# Swaps in a minibinder against Aquicella VirK

The target was the VirK protein from Aquicella.

Target sequence: MKIHSIGLKAAALVTGFISPVCMASQALTSYDQLLQALHQGDDVKAIVYFDKCVLKPLPGIKMLKAESDTGGTSTRINFSIFSHYKVKTDAGQERYVIATSNTILTEHAALGLVHAYGRLRVYEDNSAEFHAAYYDAKTYALKGGANYLCRISSGADDGAVVLKE

Starting binder sequence: MTEKELEEYYNFVKKQVKKVLGEDNGFKFLEKLAKDDEESLKALAKQKLLRFGDDLDLDEKDVDKISDKFVKLAKKKLKEQ

All structures and binding effects described here were inferred by computation, not observed in experiments.

## 1. A43Q+L44M

A43Q+L44M was predicted to be strongly deleterious relative to the starting binder, which remained the working design. Both swaps lay in helix 3 and kept their partners: position 43 rested against target M63, and position 44 against target V54. The longer side chains may have fitted less well, but the contacts did not explain the loss.

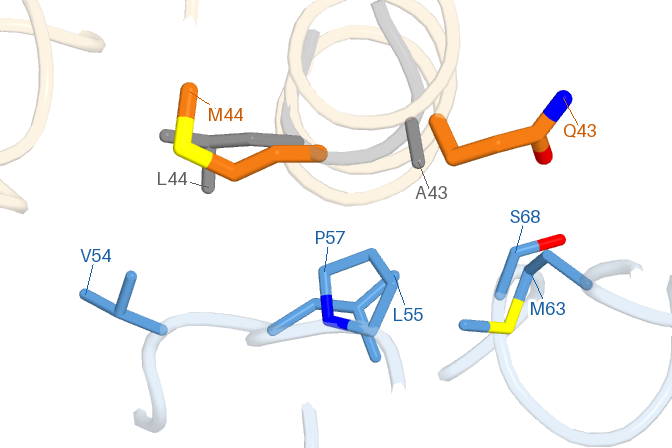
A43Q+L44M, with old side chains in gray, new ones in orange, and target residues including V54 and M63 in blue. Here and below, any dashes link polar atoms that lie close in one sampled model; the text goes by what most predictions agree on, which may be fewer bonds.

## 2. K18I+L33N+D54K

The mutant K18I+L33N+D54K was predicted to be beneficial and became the working design. These binder positions, in helix 1, helix 2 and a loop respectively, made no consistent contact with the target before or after. An effect on the binder's own fold or charge was possible, though no single swap could be credited.

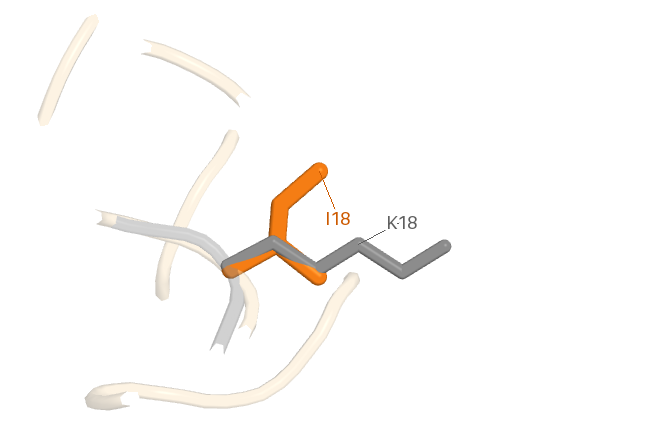
K18I, with no target residue near enough to be drawn.

## 3. Q16M+K32Y+Q47F

For Q16M+K32Y+Q47F, the prediction was strongly deleterious. In helix 3, binder Q47 had hydrogen-bonded to target T70 and to the backbone of target F50, C53 and L55. Phenylalanine lay against a broad patch that included target F50, L55 and Y148, but its ring could not supply those bonds, a likely cost. Binder M16 settled against target V54, binder Y32 stayed off the interface, and binder F29 lost contact with target L149.

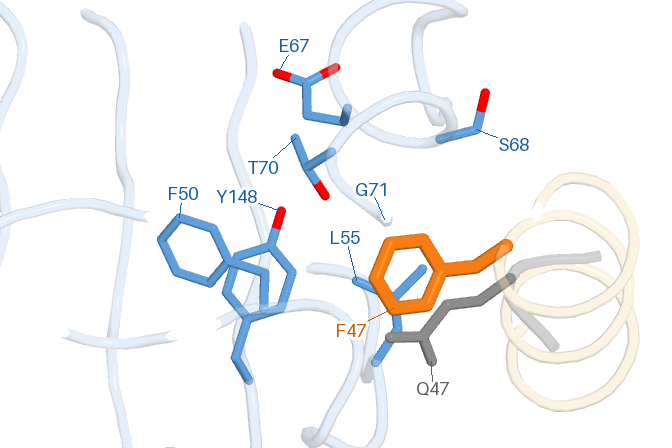
Q47F among target residues including F50, L55, T70 and Y148.

## 4. L21A+L50G+E60D

L21A+L50G+E60D was predicted to be deleterious. Shortening binder L21 in helix 1 removed its contact with target L149, and glycine at position 50 gave up target D69 while possibly loosening helix 3. In helix 4, D60 formed a salt bridge with target K65, which E60 had only grazed, but this apparently did not offset the lost packing.

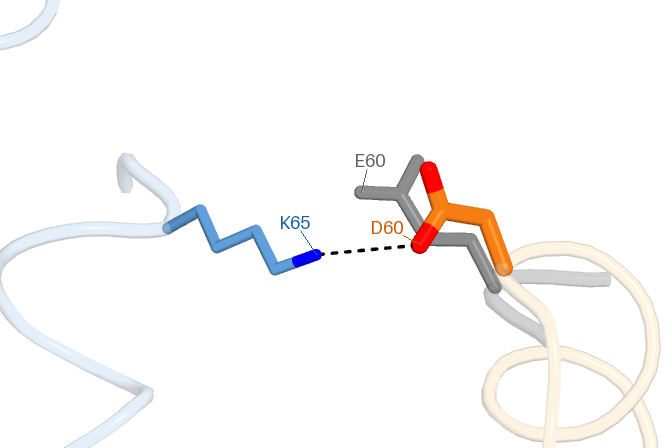
E60D beside target K65.

## 5. L44Q+K48L+E60I

A strongly deleterious effect was predicted for L44Q+K48L+E60I. The mutant could not be placed reliably on the target, so its contacts were unknown. Previously, binder L44 had leaned on target V54, binder K48 had hydrogen-bonded to the backbone of target D51 and C53, and binder E60 had brushed target K65. Making a hydrophobic contact polar while removing a hydrogen-bond donor may have unseated helix 3.

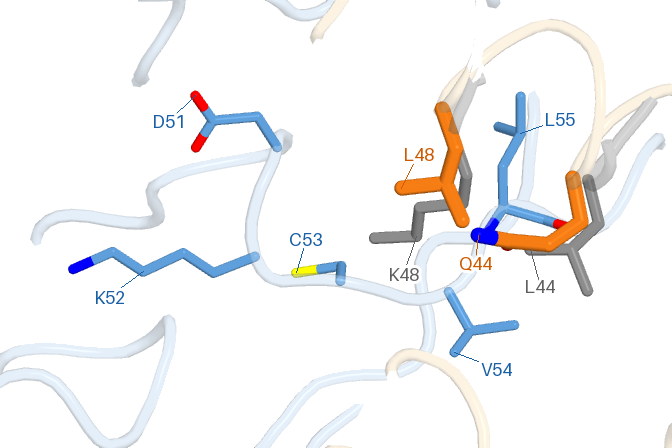
L44Q+K48L near target residues including D51, C53 and V54.

## 6. L21F+L44Y+R51N

L21F+L44Y+R51N was predicted to be strongly deleterious, and its binding geometry was uncertain. In the working design, binder L21, L44 and R51 had touched target L149, V54 and D51 respectively. Tyrosine may have been too bulky beside target V54, or asparagine too short and uncharged for target D51, but the effects could not be separated.

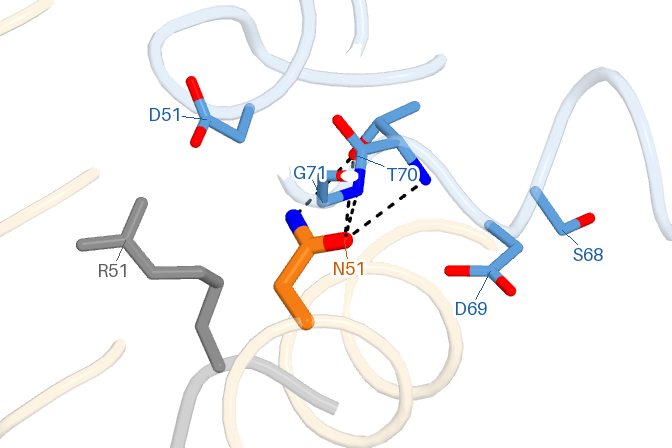
R51N with target D51 and the stretch from S68 to G71.

## 7. L21F+K46M

The pair L21F+K46M was predicted to be beneficial and was carried forward. Binder F21 kept the leucine's contact with target L149 and also reached target V54. In helix 3, where K46 had lacked a stable partner, methionine lay against target L64 and S68. Binder A43 also gained target M63 and binder L50 gained target K65 and S68, while binder K19 lost target D158.

Wider hydrophobic coverage plausibly explained the gain, although neither swap was tested alone. The result also suggested that the trouble in mutant 6 came from L44Y or R51N.

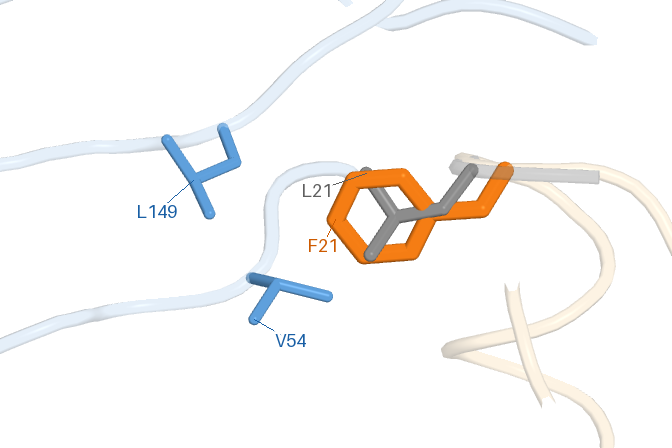
L21F beside target V54 and L149.

## 8. K19H+A43S+K48M

K19H+A43S+K48M was predicted to be highly deleterious. Lacking the lysine's amino group, binder M48 lost the hydrogen bonds to the backbone of target D51 and C53, the most evident cost. Binder S43 kept target P57 and M63, and position 19 remained peripheral. Binder R51 gained a bond to the backbone of target D51 but lost target G71, and binder E60 lost both its packing with target L64 and its bond to the backbone of target K65.

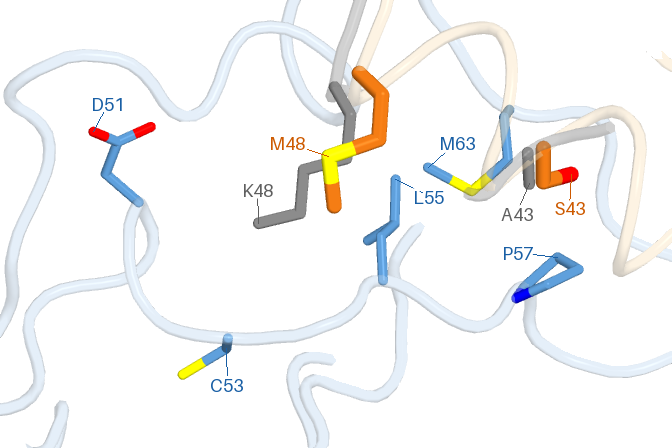
A43S+K48M with target D51, C53, L55, P57 and M63.

## 9. E39T+V63F

The prediction for E39T+V63F was deleterious. Binder position 39 only skimmed the target with either side chain. In helix 4, V63 had rested against target K65, whereas phenylalanine found no lasting contact. Binder A43 also lost target M63, and binder M46 lost target L64 and S68, suggesting that this edge of the interface had shifted.

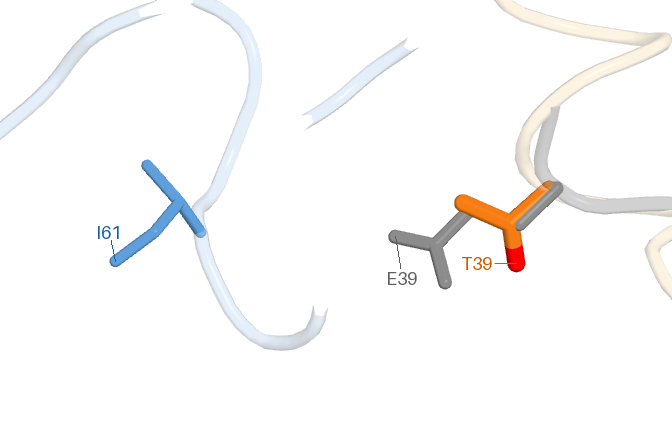
E39T near target I61.

## 10. N33Q+A43M

N33Q+A43M was predicted to be strongly deleterious. Binder position 33 stayed at the fringe of target K56, and binder M43 still met target P57 and M63. However, binder M46 lost target L64 and S68, and binder L50 lost target K65. New contacts from binder V17, V20 and R51 did not compensate. Extra bulk at position 43 may have tilted helix 3.

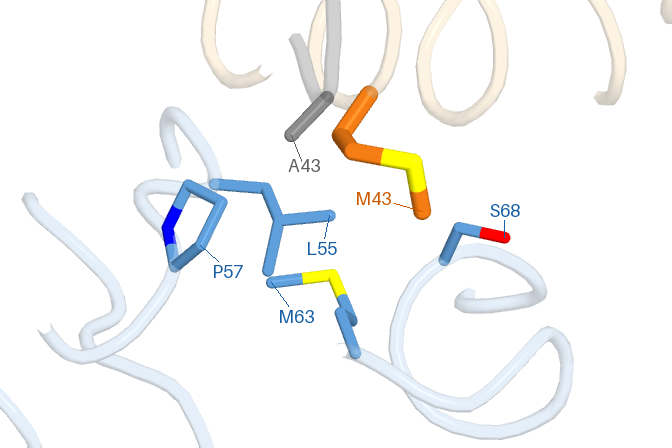
A43M among target L55, P57, M63 and S68.

## 11. E3D

The single swap E3D was predicted to be neutral and was not kept. This helix 1 position had no regular target partner with either residue, so shortening the side chain while preserving its charge presumably mattered little.

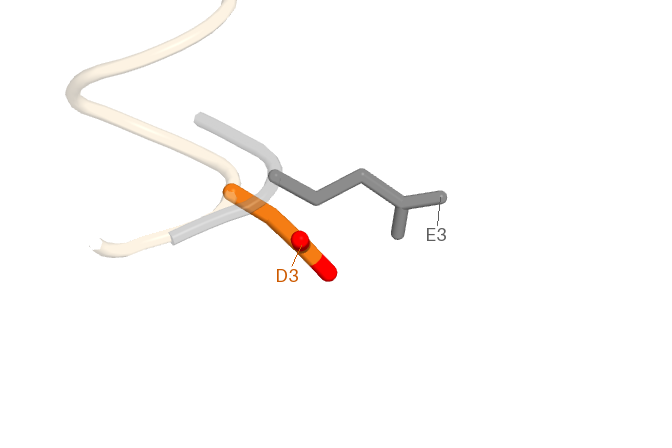
E3D, with no target residue close enough to show.

## 12. L44W+E60Q+V63Q

L44W+E60Q+V63Q was predicted to be severely deleterious, and no dependable bound arrangement emerged. Binder L44 had covered target V54, while binder E60 and V63 had held target K65, with E60 bonding to its backbone and also touching target L64. Every mutant that altered L44 had fared badly, hinting at a close fit for leucine, although each carried other swaps.

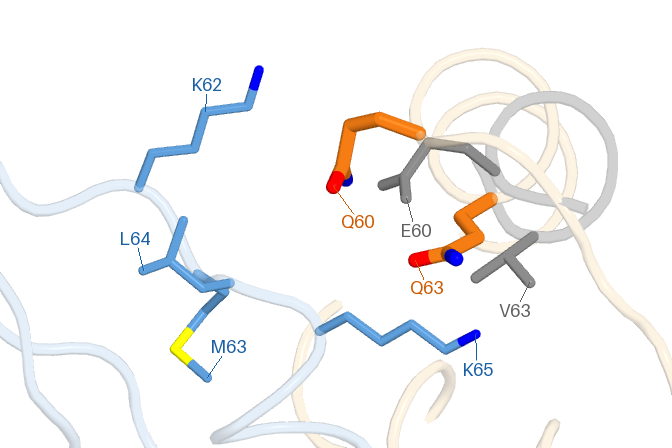
E60Q+V63Q alongside target K62, M63, L64 and K65.

## 13. Q16R+D37E

Q16R+D37E gave a strongly deleterious prediction. In helix 1, R16 formed a salt bridge with target D51, which glutamine had scarcely reached. Binder loop position 37 kept its salt bridge with target K56, and binder M46 lost target S68. These contacts did not account for so large a drop, and the added salt bridge was no guarantee of improvement.

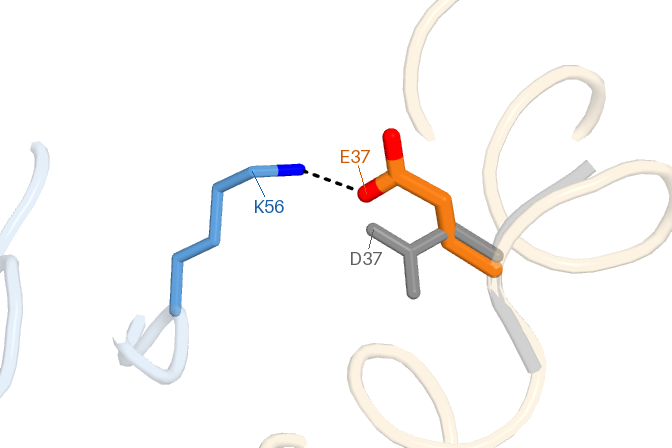
D37E beside target K56.

## 14. Q16N

Q16N was predicted to be neutral, leaving the working design unchanged. Both amides made only glancing contact with target D51, so the shorter one probably had little to lose.

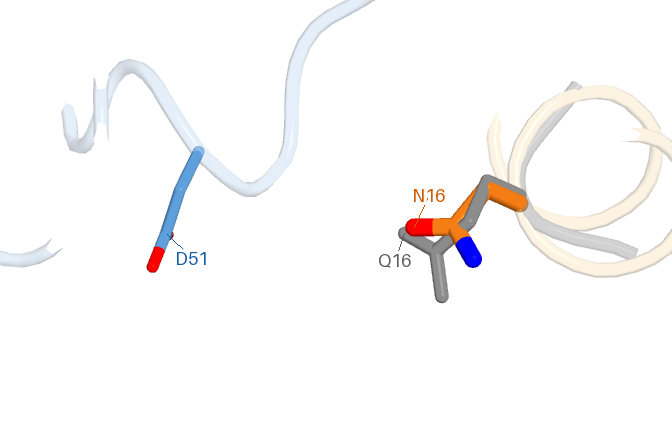
Q16N near target D51.

## 15. F29Y

A beneficial effect was predicted for F29Y, and it joined the working design. In helix 2, tyrosine lay against target V54 and L149 just as phenylalanine had. The gain belonged to this swap alone, but no new contact explained it. The hydroxyl may have suited a partly exposed edge of the hydrophobic patch.

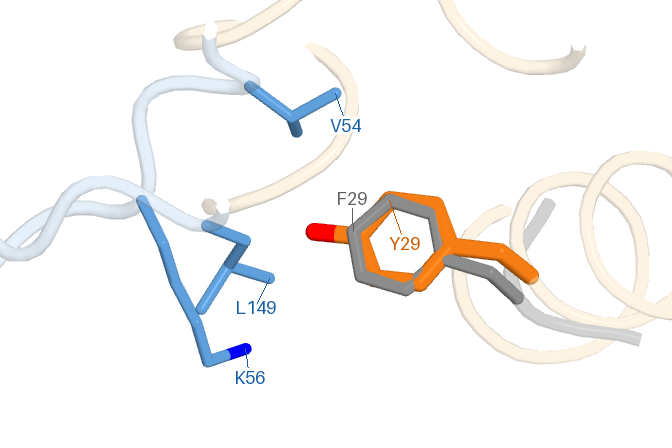
F29Y with target V54, K56 and L149.

## 16. Q47N

Q47N was predicted to be deleterious. Asparagine still touched target L55 and hydrogen-bonded to target T70, but it traded the bonds to the backbone of target F50, C53 and L55 for a bond to that of S68. Binder S40 gained target P57, and binder M46 lost target S68. Together with mutant 3, this suggested that the site needed both glutamine's amide and its reach.

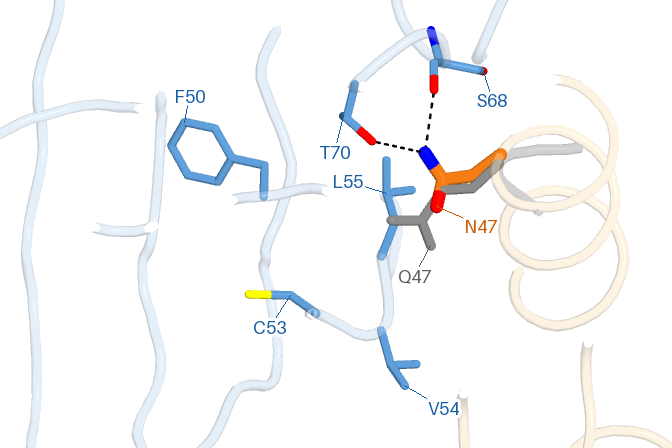
Q47N among target residues including F50, C53, L55, S68 and T70.

## 17. A43G+L58A+E60L

For A43G+L58A+E60L, the predicted effect was strongly deleterious. Glycine kept only faint contact with target L55 and P57, where alanine had nestled against target P57 and M63. Binder loop position 58 lost its backbone hydrogen bond to target K65, and position 60 let go of target L64 and K65. Binder M46 and L50 also lost contacts, as though the grip on the target's M63 to S68 stretch had loosened.

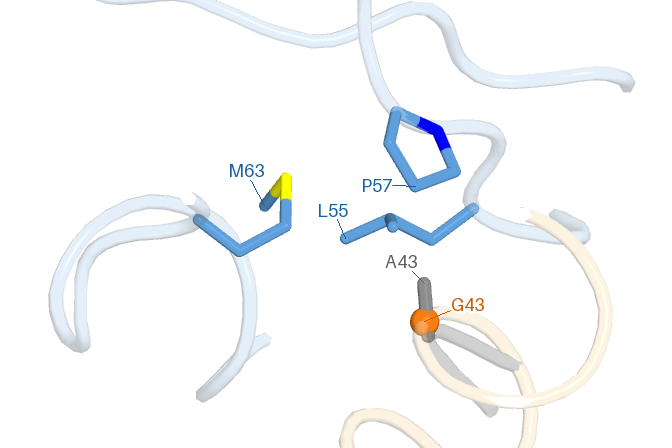
A43G beside target L55, P57 and M63.

## The final design and what the target favored

The best design was mutant 15, which carried K18I+L21F+F29Y+L33N+K46M+D54K. Together these swaps were predicted to be strongly beneficial relative to the start, and the interface was modelled with confidence.

Final binder sequence: MTEKELEEYYNFVKKQVIKVFGEDNGFKYLEKNAKDDEESLKALAMQKLLRFGKDLDLDEKDVDKISDKFVKLAKKKLKEQ

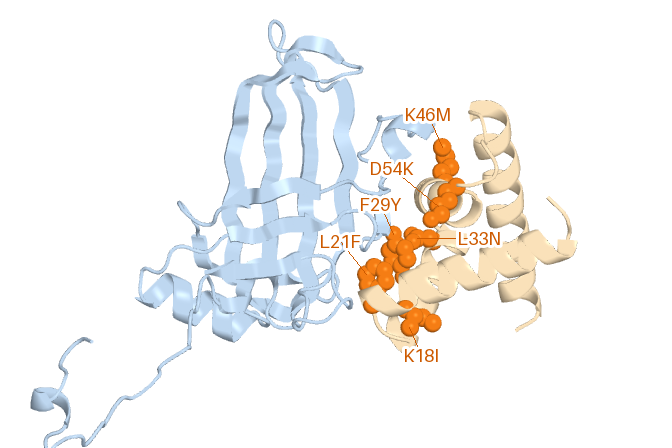
The whole final complex, with the target in pale blue, the binder in pale orange, and side chains that differ from the start as orange spheres.

The predictions favored long polar side chains on helix 3 that could reach the target backbone between F50 and L55. Binder Q47 had the clearest support, since even asparagine fell short. Binder K48 bonded to the same stretch, and binder R51 paired with target D51.

Around target V54 and L149, the predictions favored hydrophobic cover from binder V20 and L44 and from aromatic rings at positions 21 and 29, with tyrosine preferred at 29. Along target P57 to D69, the favored binder had a small alanine at 43, methionine at 46 and leucine at 50. Binder L58, E60 and V63 held target K65, while binder D37 and S40 made polar contacts with target K56.

The predictions argued against replacing Q47, removing the amino group at 48, altering A43 or L44, trimming positions 21 and 50, or disturbing the residues around target K65. Apart from Q47, these cautions rested on mutants with several swaps, so they applied more firmly to the combinations than to any single position.